Designing a minibinder against the type VI secretion system needle protein Hcp from Cytophagales

Target sequence: MASFSAFFNAAGSGDCEVVKCSYSFNQAIDDKGRPSSKVQGGTIDVTIVSTDSAALTSWMLDPYKRESGKITFKRIDQDSTLKEISFEEAYCVSYQEQFDARGADTNTSMILSLTISANKINANGAVLDNKWV

Starting binder: QGTRSARLTFDREGRVSVELVRRTDDGDERESVSASNLSEREIDLMLRMIRSPAFIEAMLERFAREVAAQ

Here is the predicted structure of the unmutated complex.
Amino acid sequence: MASFSAFFNAAGSGDCEVVKCSYSFNQAIDDKGRPSSKVQGGTIDVTIVSTDSAALTSWMLDPYKRESGKITFKRIDQDSTLKEISFEEAYCVSYQEQFDARGADTNTSMILSLTISANKINANGAVLDNKWV
Amino acid sequence: QGTRSARLTFDREGRVSVELVRRTDDGDERESVSASNLSEREIDLMLRMIRSPAFIEAMLERFAREVAAQ
Repeated sequence: MASFSAFFNAAGSGDCEVVKCSYSFNQAIDDKGRPSSKVQGGTIDVTIVSTDSAALTSWMLDPYKRESGKITFKRIDQDSTLKEISFEEAYCVSYQEQFDARGADTNTSMILSLTISANKINANGAVLDNKWV
Repeated sequence: QGTRSARLTFDREGRVSVELVRRTDDGDERESVSASNLSEREIDLMLRMIRSPAFIEAMLERFAREVAAQ
């Protein structure tokens, strides 16, 4: 069995440790439970350990800025890239900062939760292209 | 009339979970599976399936087979 770690890099931020990452999609169904629309998705929810990157902060605060980035999953025991989710022309459409206190005498860290909406996502060879124009 | 949806979640402890929801006028049907220490191949398979219209059907069928085998 293998465990993995993941790193987020967008807007020139450098690698940020991923605490949690989610991807979701949905699809309309008819009265018999059969698909009645295309699959819809293209948002990624990611929680990272806080960084001091000015580029990432600028992207998080600017609702019109599009950036590209990736989440790289690495196998811990081999220090090699396992898989990658990349995104292009993406907005940061939501963010939340959290304070993660670990006791009075330990380091504390800020946790950032982002929602990323992208024109194109490549999830390890599976491509979603929203075809924004 | 309704929707079906899936949420795939990964965390740094190596836990992977899938939540499947089918919403209709009659209510919600939910199914979730969580696993730890998934193999590289299992993780790769889950990541590739996330984009397919058949993804929801395949996950439901796989879950049904696993439940029946237990």

All structures and binding changes here are computed from predicted interfaces, not measured.

1. Problem: Binder residues L38, in a loop, and E66, in helix 2, have no lasting target contact. How is predicted binding affected by L38P/E66A? Solution: Positively, and this mutant becomes the parent. P38 grazes target S3 and F4, A66 touches nothing, and binder F10 and L47 gain contacts with target A6 and I85, respectively. Proline may stiffen the loop, but neither change is tested alone.

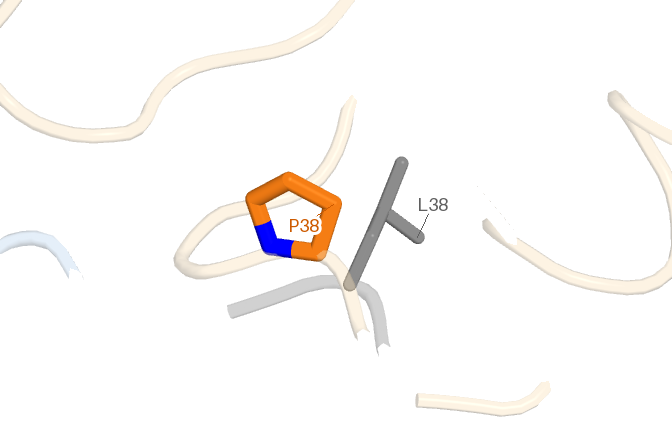
L38P, with the old side chain gray and the new one orange; target residues, otherwise blue, are too distant to appear. In every panel, a dashed line is a polar contact in that particular model; the text counts only contacts that most of the models share.

2. Problem: Binder loop residue Q1 makes a backbone hydrogen bond to target D31, and L8 in strand 1 pairs backbones with target Y23. What is the expected outcome of Q1F/L8F? Solution: Probably unchanged binding, so the parent stays. F1 rests against target D30 and D31, while F8 keeps the pairing and meets target Y23 and F25. The added aromatic packing apparently brings no net benefit.

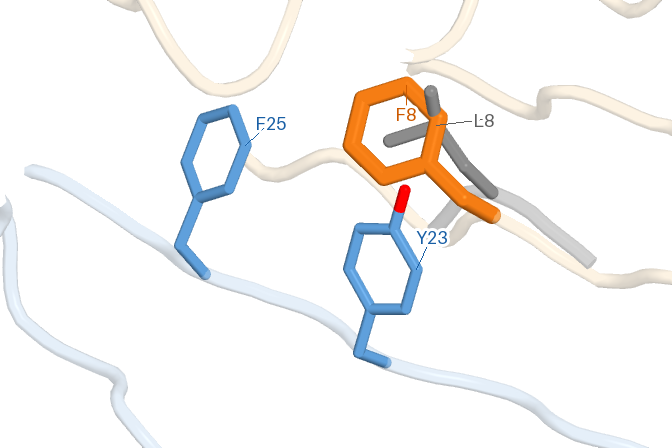
L8F beside target Y23 and F25.

3. Problem: Binder P38 grazes target S3 and F4, and E40 in helix 1 brushes target F4, R75 and L82. Does P38L/E40Y reduce predicted affinity? Solution: Yes, and the mutant is dropped. L38 only skims target A2, while Y40 hydrogen-bonds to the backbone of target S3 and lies against R75 and L82. The contacts with target A6 and I85 disappear. Losing the rigid proline or the negative charge near target R75 could be responsible.

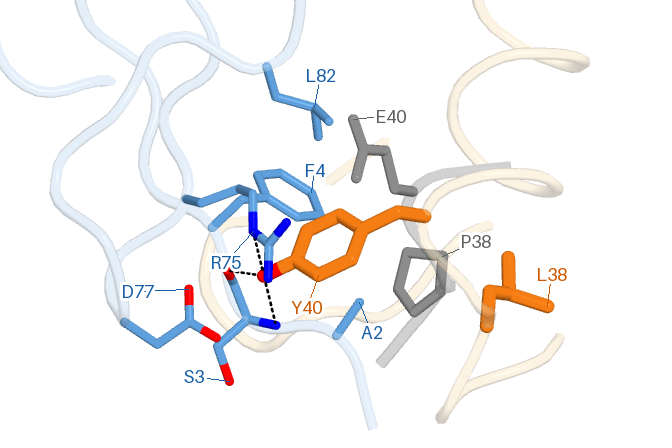
P38L/E40Y with target A2, S3, F4, R75, D77 and L82.

4. Problem: Binder L8 pairs with target Y23, and D44 in helix 1 forms a salt bridge with target K83. Is binding predicted to be tighter or looser after L8A/D44R? Solution: Neither, really, and the parent stays. A8 keeps the backbone bond, but R44 loses the bridge. The binder shifts, bringing its F55 onto target A126, V127 and L128, which may compensate.

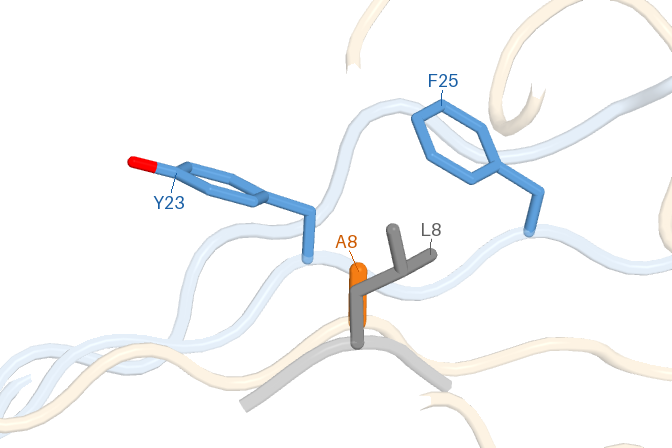
L8A beside target Y23 and F25.

5. Problem: Binder R7 in strand 1 hydrogen-bonds to target S22, touches S24 and forms a salt bridge with D45. Binder G14 in strand 2 grazes target A2. Is R7W/G14V modelled as a tighter or looser binder than the parent? Solution: Looser, so it is set aside. W7 retains only target S24, and V14 meets target F4. The pose moves, and binder R12 loses its bonds to target E17 and V19. The new hydrophobic contacts probably cannot replace the lost polar ones.

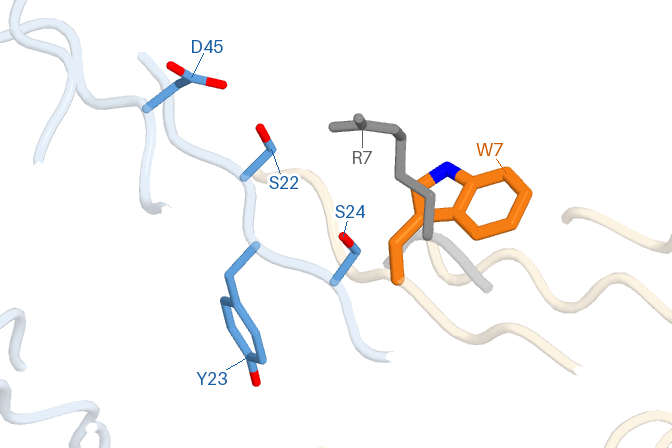
R7W with target S22, Y23, S24 and D45.

6. Problem: In binder strand 1, L8 pairs with target Y23 and D11 lies against target K20. How should L8I/D11G rank against the parent in predicted binding? Solution: Below it, so the parent stays. I8 keeps the pairing, but G11 only brushes target V19 and K20, and binder R12 loses its salt bridge to target E17. A flexible glycine may loosen this end of the strand.

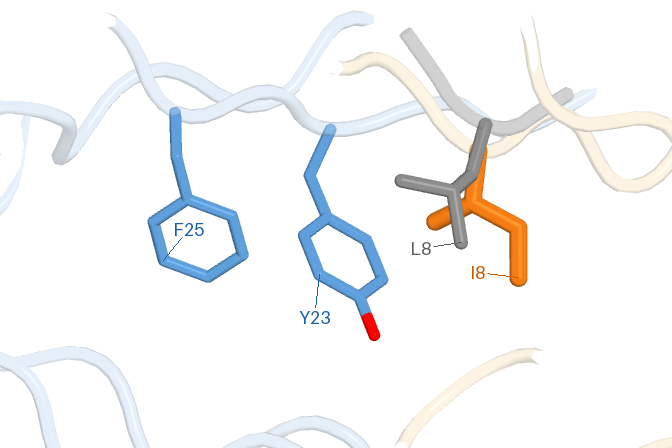
L8I beside target Y23 and F25.

7. Problem: Binder L47 in helix 1 rests against target K83 and I85. How does L47F affect computed binding? Solution: Positively, by a large margin, and this is the new parent. F47 keeps both contacts and also reaches target F73. The larger ring probably fills this hydrophobic patch more completely, with an aromatic partner beside it.

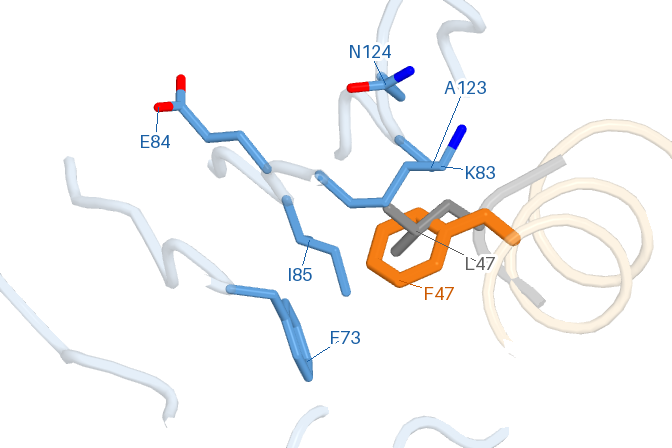
L47F among target F73, K83, E84, I85, A123 and N124.

8. Problem: Binder L8 still pairs with target Y23. What outcome is expected from L8I alone? Solution: Probably unchanged binding, and L8 is retained. I8 makes the same bond, and binder M46 picks up target F73. A bond between backbones plausibly depends little on which of these side chains is present.

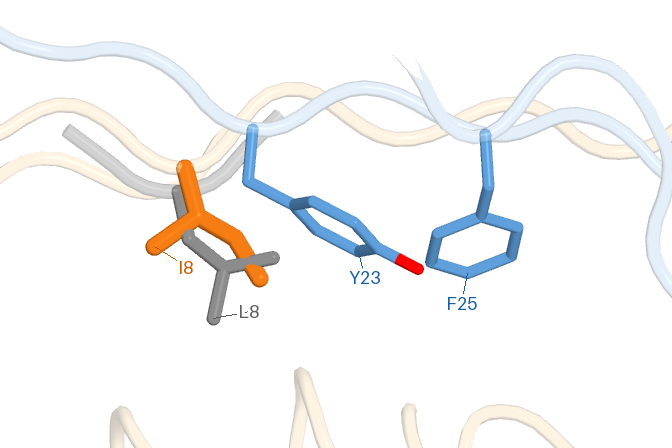
L8I near target Y23 and F25.

9. Problem: In binder strand 1, R4 bonds to target Q27 through backbone and side chain and touches I29, while R7 hydrogen-bonds to target S22. Does R4Y/R7I reduce modelled affinity? Solution: Yes, sharply, and the parent stays. Y4 keeps the backbone pairing and the contact with target I29 and bonds to the backbone of target G33, but loses the second Q27 bond. I7 merely skims target S22 to S24. Lost side-chain hydrogen bonds are a likely cause, though the changes cannot be separated.

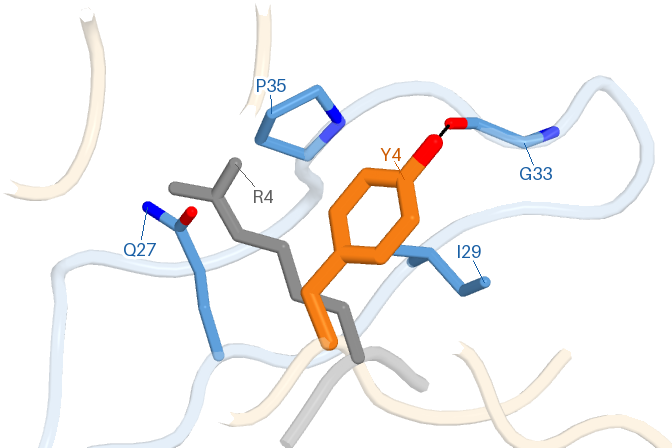
R4Y with target Q27, I29, G33 and P35.

10. Problem: Binder D44 forms a salt bridge with target K83, and binder F47 sits against target F73, K83 and I85. Is tighter or looser binding expected after D44S/F47L? Solution: Much looser, so neither change is kept. Neither new residue holds a stable target contact. Given mutant 7, losing the ring probably explains much of the drop, and the missing bridge may add to it.

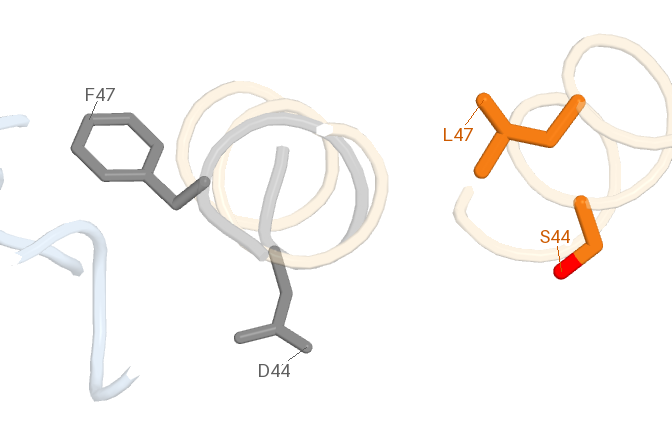
D44S/F47L with the old binder overlaid on the new pose and no target residue near enough to draw.

11. Problem: In binder strand 1, T3 lightly touches target Q27, A28 and I29, and L8 pairs with target Y23. Is T3F/L8I predicted to bind more tightly or loosely than the parent? Solution: More loosely, and it is dropped. F3 only brushes target N26 to I29, and I8 keeps the pairing. Since L8I alone is neutral, suspicion falls on T3F, but the contacts do not explain the loss.

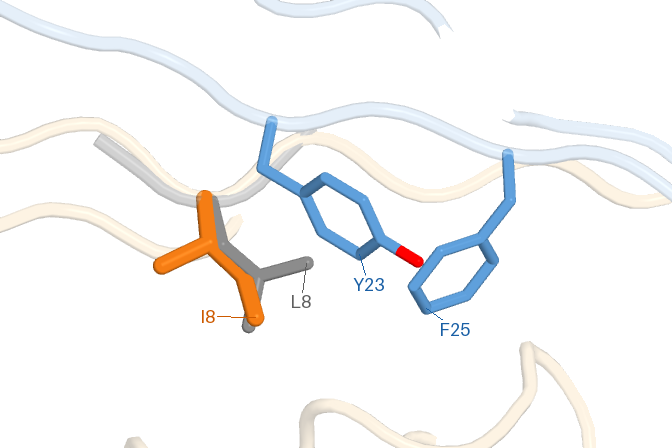
L8I alongside target Y23 and F25.

12. Problem: Binder E31 in strand 3 has no regular target contact, and R51 in helix 1 leans on target A126. Where should E31R/R51A rank in computed binding? Solution: Above the parent, which it replaces. R31 remains unengaged, and A51 grazes target A123, A126 and L128. Binder S5 gains a hydrogen bond to target N26, and binder E40 settles against target R75. Removing a bulky charge beside hydrophobic residues may help, though neither change is isolated.

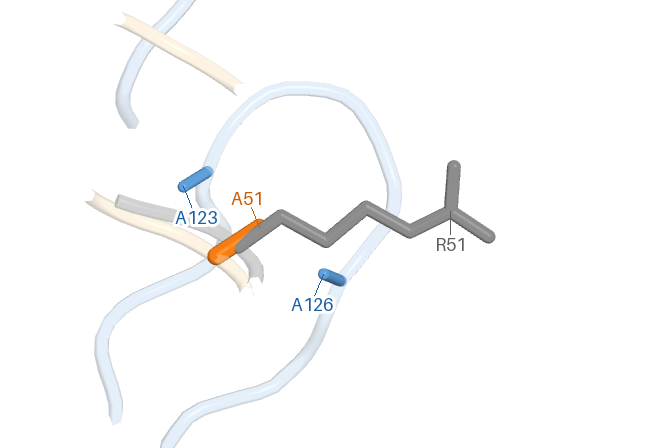
R51A beside target A123 and A126.

13. Problem: In binder helix 1, E40 lies against target R75 and L82 and forms a salt bridge with R75, while M49 has no lasting contact. How is predicted binding affected by E40D/M49I? Solution: Negatively, so the parent stays. D40 keeps the bridge but loses the packing, and I49 meets target F25. Aspartate may be too short here, although M49I could also contribute.

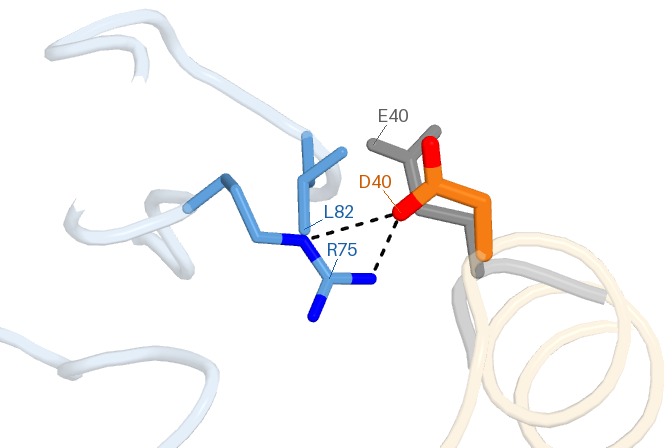
E40D with target R75 and L82.

14. Problem: Binder I43 in helix 1 nestles against target F4 and L82. What is the expected outcome of I43N? Solution: Probably diminished binding, and I43 is retained. N43 touches target F4 but not L82, and binder V16 and P38 lose their hold on F4. A polar amide likely suits this hydrophobic cluster poorly.

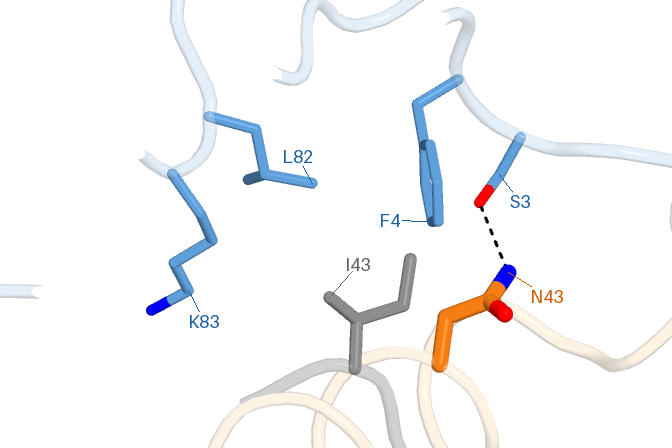
I43N with target S3, F4, L82 and K83.

15. Problem: Binder L8 pairs with target Y23, and binder M49 has no steady partner. Does L8I/M49I reduce predicted affinity? Solution: Yes, and the mutant is discarded. I8 keeps its bond, and I49 just reaches target F25. The contacts offer no clear cause, but L8I was neutral earlier, and a beta-branched isoleucine at 49 may suit the helix less well.

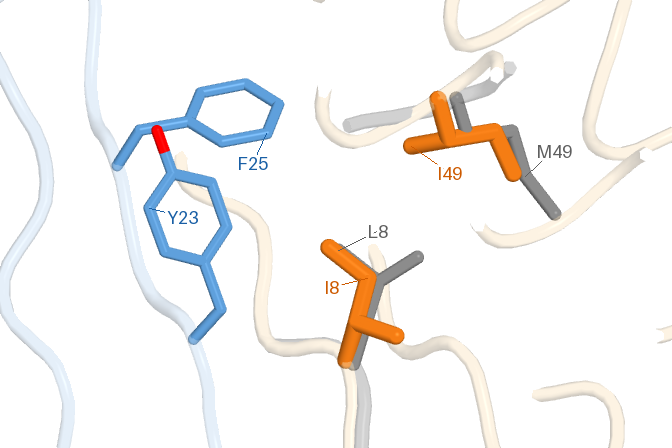
L8I/M49I near target Y23 and F25.

16. Problem: In binder helix 1, I43 contacts target F4 and L82, while R48 has no stable contact. Is modelled binding tighter or looser after I43M/R48A? Solution: Much looser, so the parent stays. M43 keeps both contacts and adds target F73 and K83, yet binder S5 and T9 lose hydrogen bonds and binder E40 loses its packing against target R75. The longer methionine may disturb the fit, but R48A cannot be excluded as a cause.

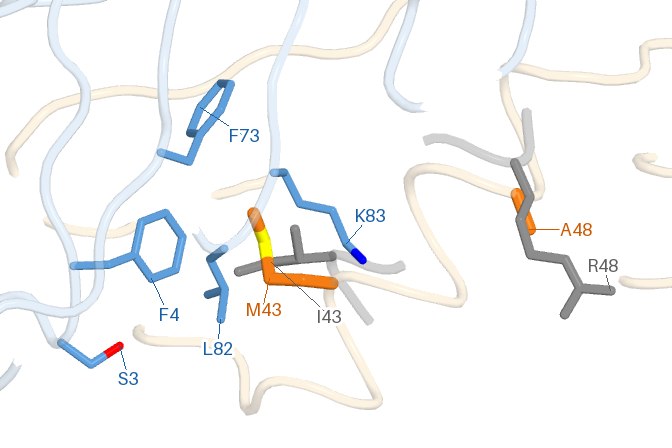
I43M/R48A with target S3, F4, F73, L82 and K83.

The best design is mutant 12, which carries E31R/L38P/L47F/R51A/E66A and is predicted to bind far better than the starting binder.

Final sequence: QGTRSARLTFDREGRVSVELVRRTDDGDERRSVSASNPSEREIDLMFRMIASPAFIEAMLERFARAVAAQ

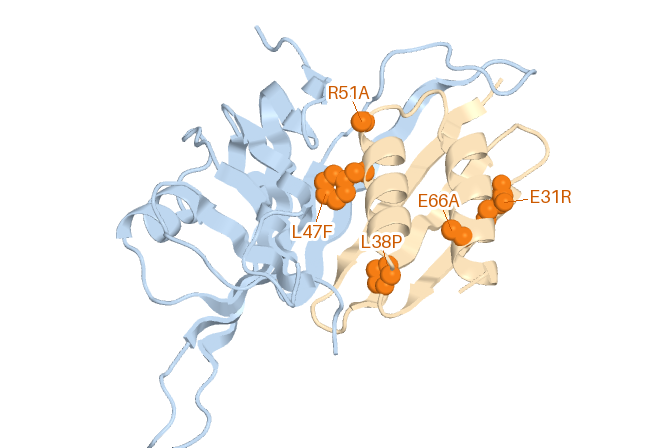
The final complex, with the target pale blue, the binder pale orange and side chains that differ from the start as orange spheres.

The predictions favor a binder whose first strand and following loop pair backbones with the target from V19 to I29. Binder F10 supplies a ring against target F4 and F73, while R4, S5, R7, T9 and R12 supply hydrogen bonds and salt bridges. Mutants that include a hydrophobic residue at binder position 7, glycine at 11 or phenylalanine at 3 fare worse, whereas position 8 appears tolerant.

On binder helix 1, the clearest preference is phenylalanine at 47, against target F73, K83 and I85. The predictions also favor isoleucine at 43 and glutamate at 40, facing target R75, with proline at 38 and alanine at 51 supported only as parts of paired changes. Binder D44 bridges to target K83, though it may be dispensable. They disfavor asparagine at 43 and, less certainly, methionine there or isoleucine at 49. Extra contacts alone are no guarantee of better predicted binding.